Researcher: The target is the T9SS type A sorting domain-containing protein from Allomuricauda, and the binder is a small designed protein.
Target sequence: MKKFYFVLLMALPLLSFGQDLVTVNNEPLQQLKGFKMYPNPAYGSEVYITTETNGTKQIKVYDVFGEVVLTNRITTNTLDISRLVPGVYVLQVSEQKKTMTRKLVVK
Starting binder sequence: SNEEKEIISRILSLQRKLAFRIYVLKMVADPKDDNLSPEDRRELMRNLIKDIINLIKQILASTAELIALNQ

Here is the predicted structure of the unmutated complex.
């Protein structure tokens, strides 16, 4: 059986998966135009997230281990982060089927 | 076999965790827009590197387990 060759070949998705999450020099043609998130670092219980559209946003926040620690749907451009302990997080925001990620630093 | 499927599933899960931690390491290494102190950045990067090394060791061990199972 040559099944273990498939296991070794599965290492290739590691590079592809990392590239999908990190776009170092990409022009964000499909990203959320006008995206701003502030303050960052966040010292309080809220961050303000705006886009050109300012529509309903789906928010997922991941810790550094990749676990979802906050999920929210916001319509008011305000995300409640009072449940987040200080640390570095990955914020994923989706609006009208467009998705982007941003570093969120909570102090 | 069920044992084989379990090992393959574990390797895939470890690979996804590794990819995410590499992404986070690159994100933390870039100081743009974060006002993270140099001390905090170094500590976070050190811990991420330790996690990455540990994940690589686990992937290698699980791969060896799979190879041994198919001998």
């Amino acid at each position: 059986m040559k099944k273990f060759y498939f296991v070794l070949l599965m290492a290739l998705p590691l590079l592809s998966f990392g590239q999908d999450l990190v776009t170092v020099n990409n022009e964000p043609l499909q990203q959320l135009k006008g995206f701003k998130m502030y303050p960052n670092p966040a010292y309080g219980s809220e961050v303000y997230i705006t886009t050109e559209t300012n529509g309903t946003k789906q928010i997922k926040v991941y810790d550094v281990f990749g676990e979802v620690v906050l999920t929210n749907r916001i319509t008011t451009n305000t995300l409640d982060i009072s449940r987040l302990v200080p640390g570095v997080y990955v914020l994923q925001v989706s609006e009208q089927k467009k998705t982007m990620t941003r570093k969120l630093v909570v102090k | 076999s069920n044992e084989e499927k379990e090992i393959i599933s574990r390797i895939l899960s470890l690979q996804r965790k590794l990819a995410f931690r590499i992404y986070v390491l690159k994100m933390v290494a870039d100081p743009k827009d974060d006002n993270l102190s140099p001390e905090d950045r170094r500590e976070l990067m050190r811990n991420l590197i330790k996690d990455i090394i540990n994940l690589i060791k686990q992937i290698l061990a699980s791969t060896a387990e799979l190879i041994a199972l198919n001998q």

Modeller: Everything here, structures and outcomes alike, is computed; no assay has measured any of it.

Researcher: The first step makes two replacements in the binder: Ala19→Lys in helix 1 and Asp34→Glu in the loop between the helices. How does the pair fare?

Modeller: It is disfavored by the calculation, so the starting design remains the running best. Binder Ala19 has no lasting contact with the target, while binder Asp34 packs on target Lys103 and forms a salt bridge with it. The variant gets no dependable placement, so its new contacts can't be read. Glu keeps the negative charge but is longer, so charge alone may not be enough at 34. The two replacements are not separated.

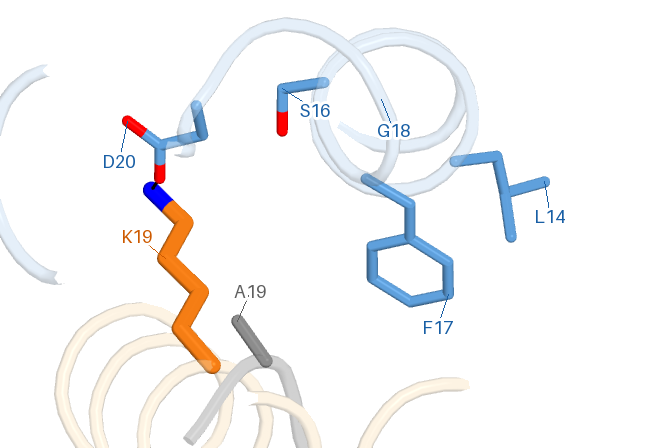
Ala19→Lys near target Leu14, Ser16, Phe17, Gly18 and Asp20, with the old side chain gray, the new one orange and the target's residues blue. Throughout, dashed lines are the polar contacts of just the one model drawn; some don't hold up in repeat predictions, and the text doesn't count them.

Researcher: What about Asp33→Thr in the loop together with Leu44→Val in helix 2?

Modeller: Computed binding goes down, and the starting design stays in place. Binder Asp33 only brushes target Asn40, whereas binder Leu44 packs on target Val88. Val is greasy like Leu but smaller, so it may cover Val88 less well. That is an inference, since the variant's placement is uncertain and either replacement could be responsible.

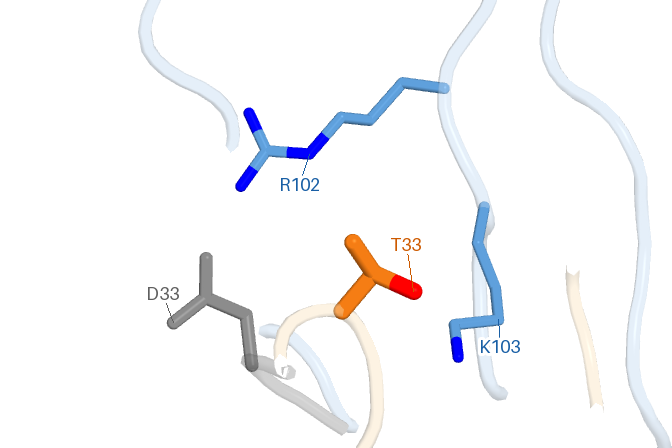
Asp33→Thr near target Arg102 and Lys103, with the variant laid onto the earlier design's pose.

Researcher: Now Phe20→Gln in helix 1, with Leu66→Ala in helix 2.

Modeller: The calculation strongly disfavors this pair, and the running best is unchanged. Binder Phe20 packs on target Val64, Phe65, Gly66 and Val90; binder Leu66 has no steady contact to lose. The likelier culprit is therefore Gln20, a polar side chain where a greasy aromatic ring had been. The variant has no trustworthy pose to confirm this.

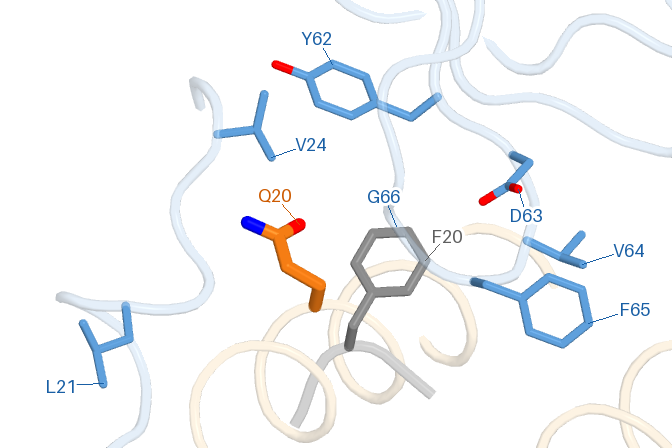
Phe20→Gln near target Leu21, Val24, Tyr62, Asp63, Val64, Phe65 and Gly66.

Researcher: The next step stays in the loop: Asp33→His and Asn35→Asp.

Modeller: This pair is strongly favored by the calculation and becomes the running best. Before, binder Asp33 just grazed target Asn40 and binder Asn35 packed on target Pro41. Now the backbone of His33 hydrogen-bonds to Asn40, and its side chain hydrogen-bonds to and packs on target Arg102. Asp35 pairs with Asn40, backbone to backbone. The whole placement also shifts: binder Gln15 reaches target Leu14, and the side chain of binder Arg21 bonds to the backbone of target Val64 and packs on that residue. Trading an acid for a ring that can both bond and stack may suit Arg102, but the gain belongs to the pair.

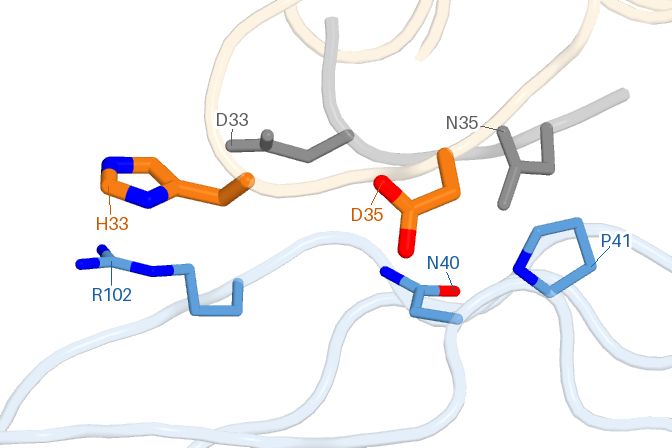
Asp33→His and Asn35→Asp near target Asn40, Pro41 and Arg102.

Researcher: With His33 and Asp35 carried forward, what do Glu6→Arg in helix 1 and Thr63→Leu in helix 2 do?

Modeller: Computed binding stays about level, so the pair is not adopted. Binder position 6 has no steady target contact with either side chain. Binder Thr63 touches target Val7 only lightly, and Leu63 makes no lasting contact. Neither position seems to carry much of this modelled interface, which would fit the flat result.

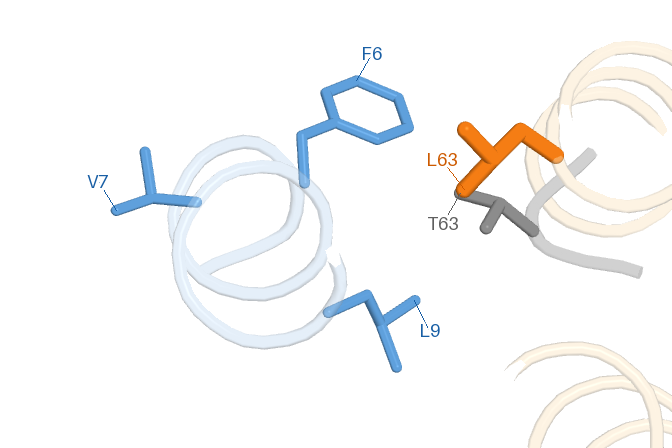
Thr63→Leu near target Phe6, Val7 and Leu9.

Researcher: Two replacements in helix 1 follow: Leu12→Lys and Tyr23→Arg.

Modeller: Together they are disfavored, and the design with His33 and Asp35 stays the running best. Binder Leu12 packs on target Met10, and Lys12 loses that contact. Binder Tyr23 packs on target Leu21 and Val90 and hydrogen-bonds to Thr101; Arg23 gives up all three and packs on target Val24 instead. Putting a charge where Leu met a greasy Met is a plausible cost, but this step can't divide the blame.

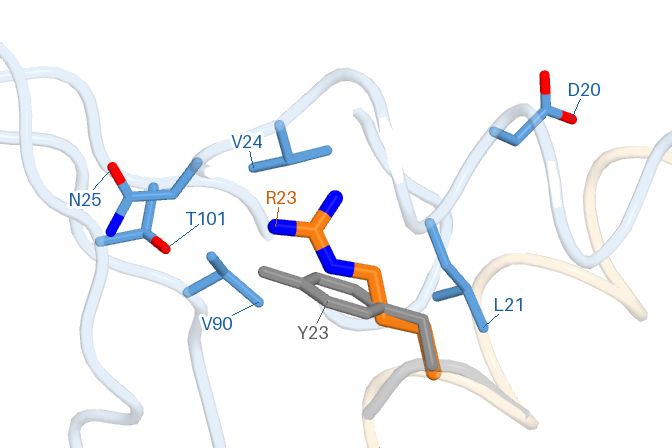
Tyr23→Arg near target Asp20, Leu21, Val24, Asn25, Val90 and Thr101.

Researcher: Position 12 comes up again, as Leu12→Met, this time with Asp35→Leu in the loop.

Modeller: Computed binding drops a long way, and the running best holds. Binder Leu12 packs on target Met10, and Asp35 shares its backbone pairing with target Asn40. The variant yields no reliable pose. Since that pairing doesn't use the side chain of residue 35, the contacts don't show directly why this fails. Leu35 does put a greasy group where a charged one was.

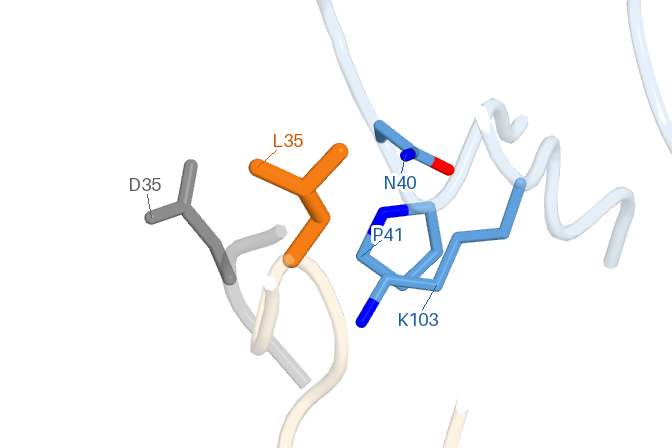
Asp35→Leu near target Asn40, Pro41 and Lys103, with the variant laid onto the earlier design's pose.

Researcher: And a gentler replacement at 35, Asp35→Asn, alongside Leu44→Tyr in helix 2?

Modeller: There is next to no change in the calculation, so the running best is kept. Asn35 retains the backbone pairing with target Asn40, and Tyr44 still packs on target Val88 and Val105, as Leu44 does. A large aromatic ring can apparently cover those two valines about as well as Leu.

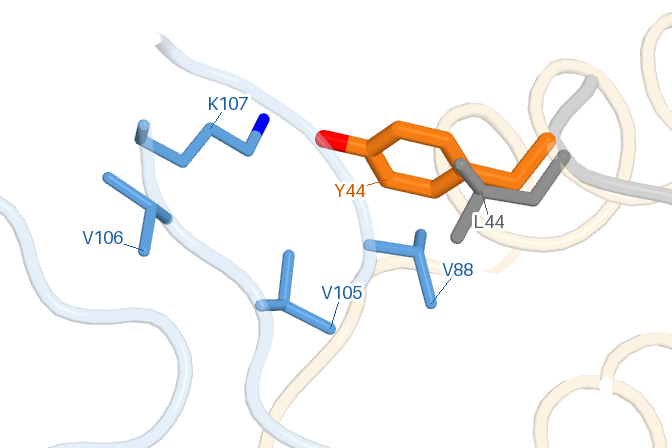
Leu44→Tyr near target Val88, Val105, Val106 and Lys107.

Researcher: Next, Asp30→Gly where helix 1 gives way to the loop, and Asn70→Gln near the end of helix 2.

Modeller: The pair is strongly disfavored and is dropped. The backbone of binder Asp30 hydrogen-bonds to target Lys103, and binder Asn70 packs on target Lys3. No dependable placement emerges for the variant. Gly30 still has a backbone, so losing the side chain doesn't by itself explain the drop, and the contacts leave the cause open.

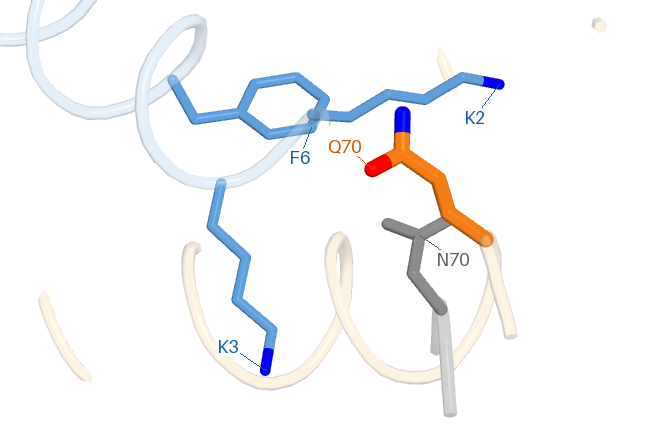
Asn70→Gln near target Lys2, Lys3 and Phe6.

Researcher: Then Asp30→Asn, combined with Asp35→Asn.

Modeller: Computed binding goes down, leaving the running best as it was. Yet both backbone links survive: Asn30 to target Lys103 and Asn35 to target Asn40. The one recorded loss is binder Gln15's packing on target Leu14. Asn35 was harmless beside Tyr44, so suspicion falls on Asn30 or on the combination, though the contacts don't settle it.

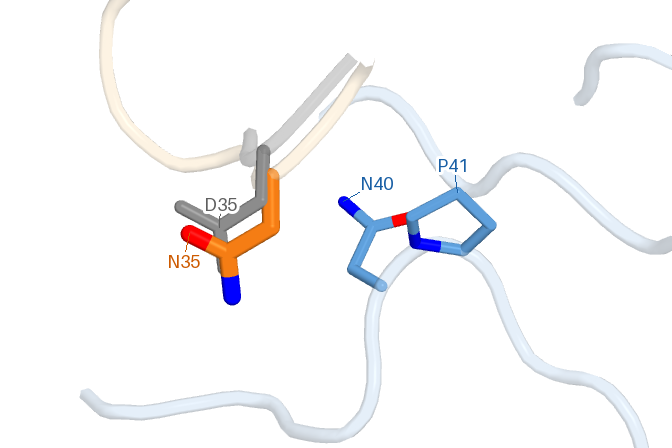
Asp35→Asn near target Asn40 and Pro41.

Researcher: What about two replacements in helix 2, Arg41→Leu and Leu44→Thr?

Modeller: This is strongly disfavored, and neither is carried forward. Binder Arg41 sits near target Lys103, positive beside positive, so removing its charge might have looked helpful. Binder Leu44 packs on target Val88 and Val105. Thr is smaller and more polar than Leu, which probably suits those valines less well. The variant's pose is unreliable, so the share of each replacement is unknown.

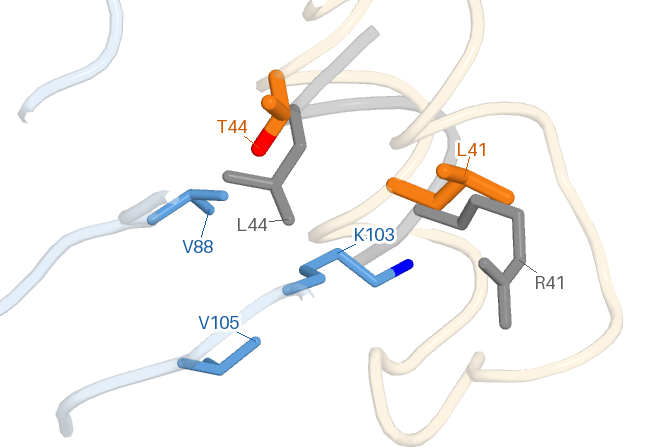
Arg41→Leu and Leu44→Thr near target Val88, Lys103 and Val105.

Researcher: Position 30 again: Asp30→Glu, with Asn70→Arg.

Modeller: Computed binding falls sharply, and the running best stands. Glu30 keeps both the negative charge and the backbone bond to target Lys103. Elsewhere, Arg70 loses the packing on target Lys3, and binder Val28 loses its packing on target Val88. Those losses may contribute, but they look modest for so large a drop.

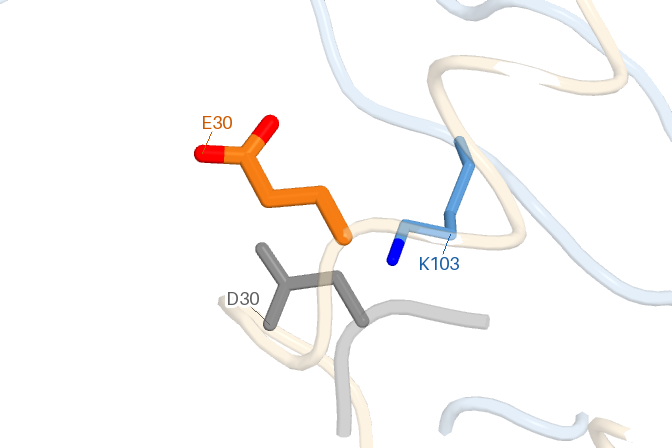
Asp30→Glu near target Lys103.

Researcher: Now Tyr23→Phe in helix 1 and Leu48→Tyr in helix 2.

Modeller: The calculation strongly disfavors the pair, so Tyr23 and Leu48 remain. Tyr23 packs on target Leu21 and Val90 and hydrogen-bonds to target Thr101. Phe keeps the ring but has no hydroxyl, so it can't make that bond. Binder Leu48 only skims target Val64, and Tyr48 is much bulkier. Either change might matter; without a trustworthy pose they can't be told apart.

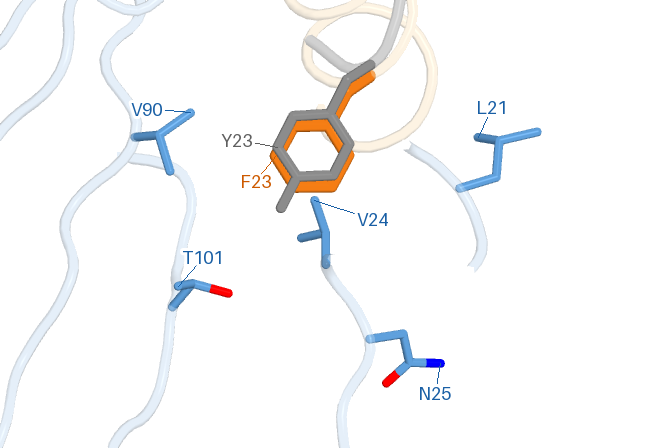
Tyr23→Phe near target Leu21, Val24, Asn25, Val90 and Thr101.

Researcher: Next come Lys17→Arg in helix 1 and Asp34→Thr in the loop.

Modeller: Computed binding falls a long way, and the running best is unchanged. Binder Lys17 has no steady target contact, and Arg keeps its positive charge. Binder Asp34 has its salt bridge with target Lys103, which uncharged Thr cannot form. That makes Thr34 the likelier cause, though the variant has no dependable placement to check.

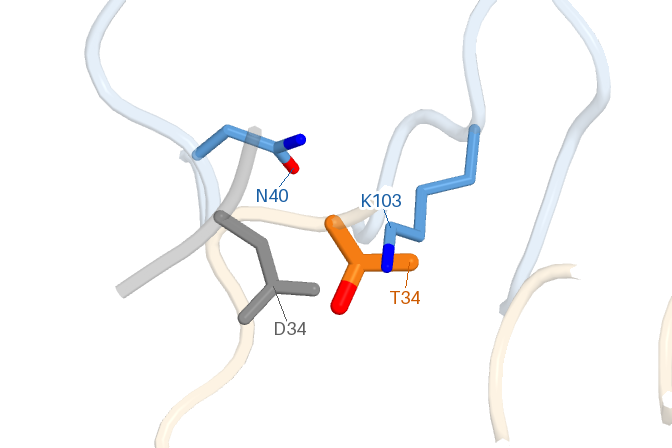
Asp34→Thr near target Asn40 and Lys103, with the variant laid onto the earlier design's pose.

Researcher: Then Tyr23→Gly and, in the loop, Leu36→Arg.

Modeller: Strongly disfavored, and not adopted. Gly23 has no side chain with which to replace Tyr23's contacts on target Leu21, Val90 and Thr101. Binder Leu36 packs on target Pro41 and Val105, a greasy spot where a charged Arg is probably unwelcome. Both look costly, but the pose is uncertain and the step doesn't weigh one against the other.

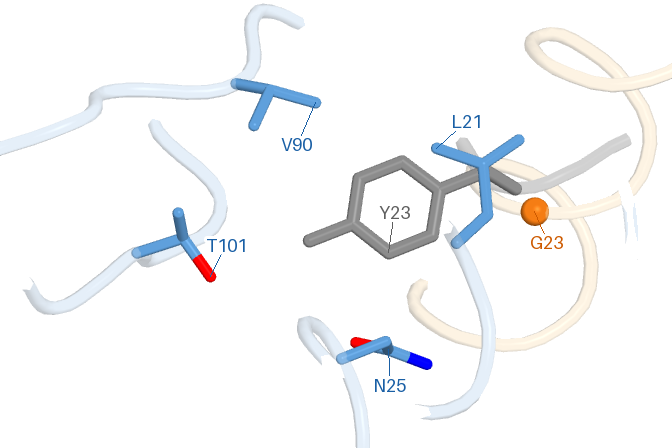
Tyr23→Gly near target Leu21, Asn25, Val90 and Thr101.

Researcher: Ala19→Arg in helix 1, with Leu66→Asn in helix 2?

Modeller: The calculation sees hardly any difference, so the running best stays. In the current pose binder Ala19 packs on target Phe17; Arg19 gives that up for a glancing touch on Pro13. Asn66 gains packing on target Phe6, and binder Ile59 and Thr63 now reach target Met10, while Gln15 loses Leu14. Gains and losses seem roughly to offset each other.

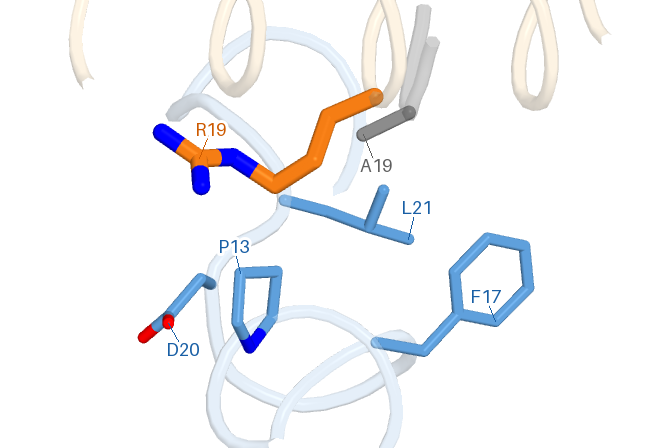
Ala19→Arg near target Pro13, Phe17, Asp20 and Leu21.

Researcher: Now two helix 1 positions at once: Phe20→Val and Tyr23→Asp.

Modeller: Computed binding drops heavily, and both original residues are kept. Binder Phe20 packs on target Leu21, Val64, Phe65, Gly66 and Val90. Val is greasy but much smaller and has no ring, so it probably covers less of that patch. Asp23 puts a negative charge where Tyr23 packed on Leu21 and Val90. The variant has no reliable pose, and the two effects stay entangled.

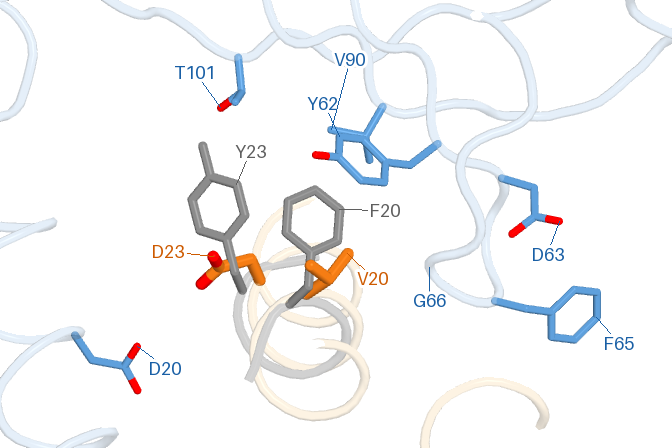
Phe20→Val and Tyr23→Asp near target Asp20, Tyr62, Asp63, Phe65, Gly66, Val90 and Thr101.

Researcher: And Arg21→Val with Tyr23→Arg?

Modeller: This pair is strongly favored and becomes the new running best. On paper it gives up a good deal: Val21 keeps packing on target Phe65 but loses Arg21's contacts with Val64, and Arg23 trades Leu21, Val90 and Thr101 for Val24. Gln15 also loses Leu14. In return, helix 2 closes in: binder Leu48 packs on target Val64, and binder Asp51 and Leu55 pack on Phe65. A small greasy side chain at 21 may suit Phe65 better than a charged one. Arg23 was disfavored earlier beside Lys12, so its effect seems to depend on its partner, and the gain can't be assigned to either replacement.

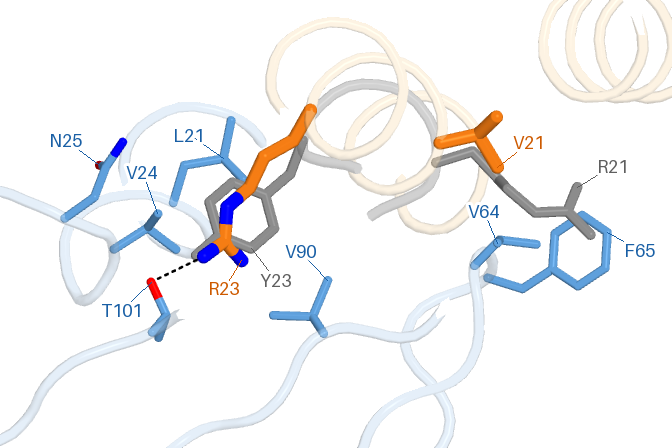
Arg21→Val and Tyr23→Arg near target Leu21, Val24, Asn25, Val64, Phe65, Val90 and Thr101.

Researcher: With Val21 and Arg23 in place, what do Val28→Leu in helix 1 and Leu36→Lys in the loop do?

Modeller: They are strongly disfavored, so the running best is retained. Binder Val28 packs on target Val88, and binder Leu36 on target Pro41 and Val105. Leu28 is still greasy, only larger, whereas Lys36 brings a charge to a greasy spot, as Arg36 did. Lys36 is the likelier problem, but no dependable pose confirms it.

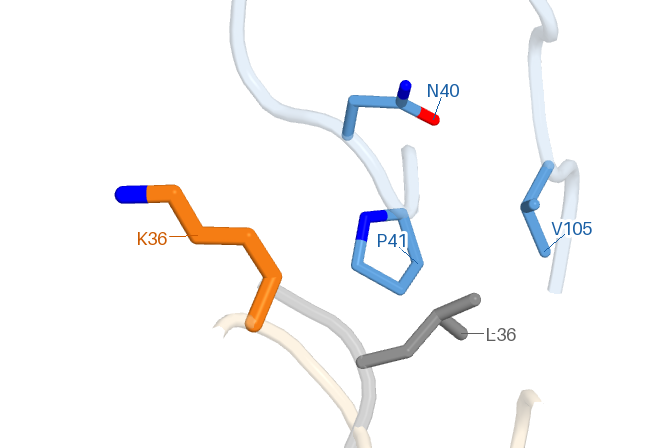
Leu36→Lys near target Asn40, Pro41 and Val105, with the variant laid onto the earlier design's pose.

Researcher: Which design comes out best overall, and how does it differ from the start?

Modeller: It is the running best with four replacements: Arg21→Val, Tyr23→Arg, Asp33→His and Asn35→Asp. The calculation strongly favors it over the starting design, with a confident predicted interface.
Final binder sequence: SNEEKEIISRILSLQRKLAFVIRVLKMVADPKHDDLSPEDRRELMRNLIKDIINLIKQILASTAELIALNQ

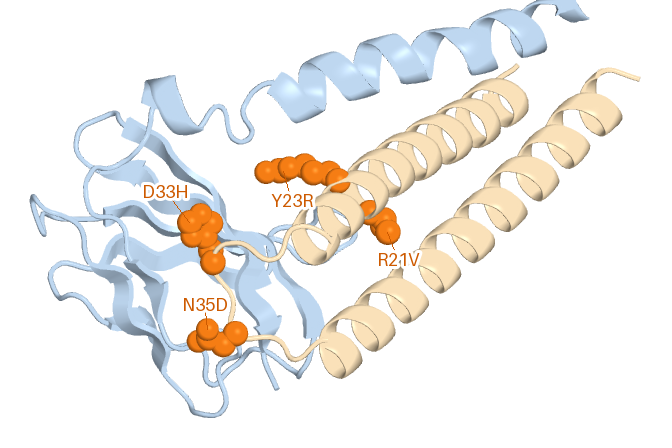
The whole final complex, with the target pale blue, the binder pale orange and the side chains that differ from the start shown as orange spheres.

Researcher: So what does this target want from a binder?

Modeller: The predictions favor a greasy core flanked by a polar loop. In the core, binder position 20 needs a large aromatic: Phe20 covers target Tyr62, Val64, Phe65, Gly66 and Val90, and both Gln and Val there came with large predicted losses. Position 44 wants a sizeable greasy or aromatic side chain against target Val88 and Val105; Leu and Tyr score alike, while the steps with Val and Thr were disfavored. Position 36 should stay greasy beside target Pro41 and Val105, since both steps that put a positive charge there fell sharply.

In the loop, keep Asp34 for its salt bridge with target Lys103; even Glu came with a drop. His33 reaches target Asn40 and Arg102. At 35, Asp or Asn keeps the backbone pairing with Asn40, but Leu is best avoided. Asp30 is also best left alone, although its contacts don't say why.

Some lessons stay tentative, because the replacements came in pairs. Val21 and Arg23 are favored together, but Arg23 was not favored beside Lys12, and Phe, Gly and Asp at 23 all sat in strongly disfavored pairs. Leu12 also looks worth keeping. By contrast, positions 6 and 63 seem to tolerate change, at least in the one pair that tested them.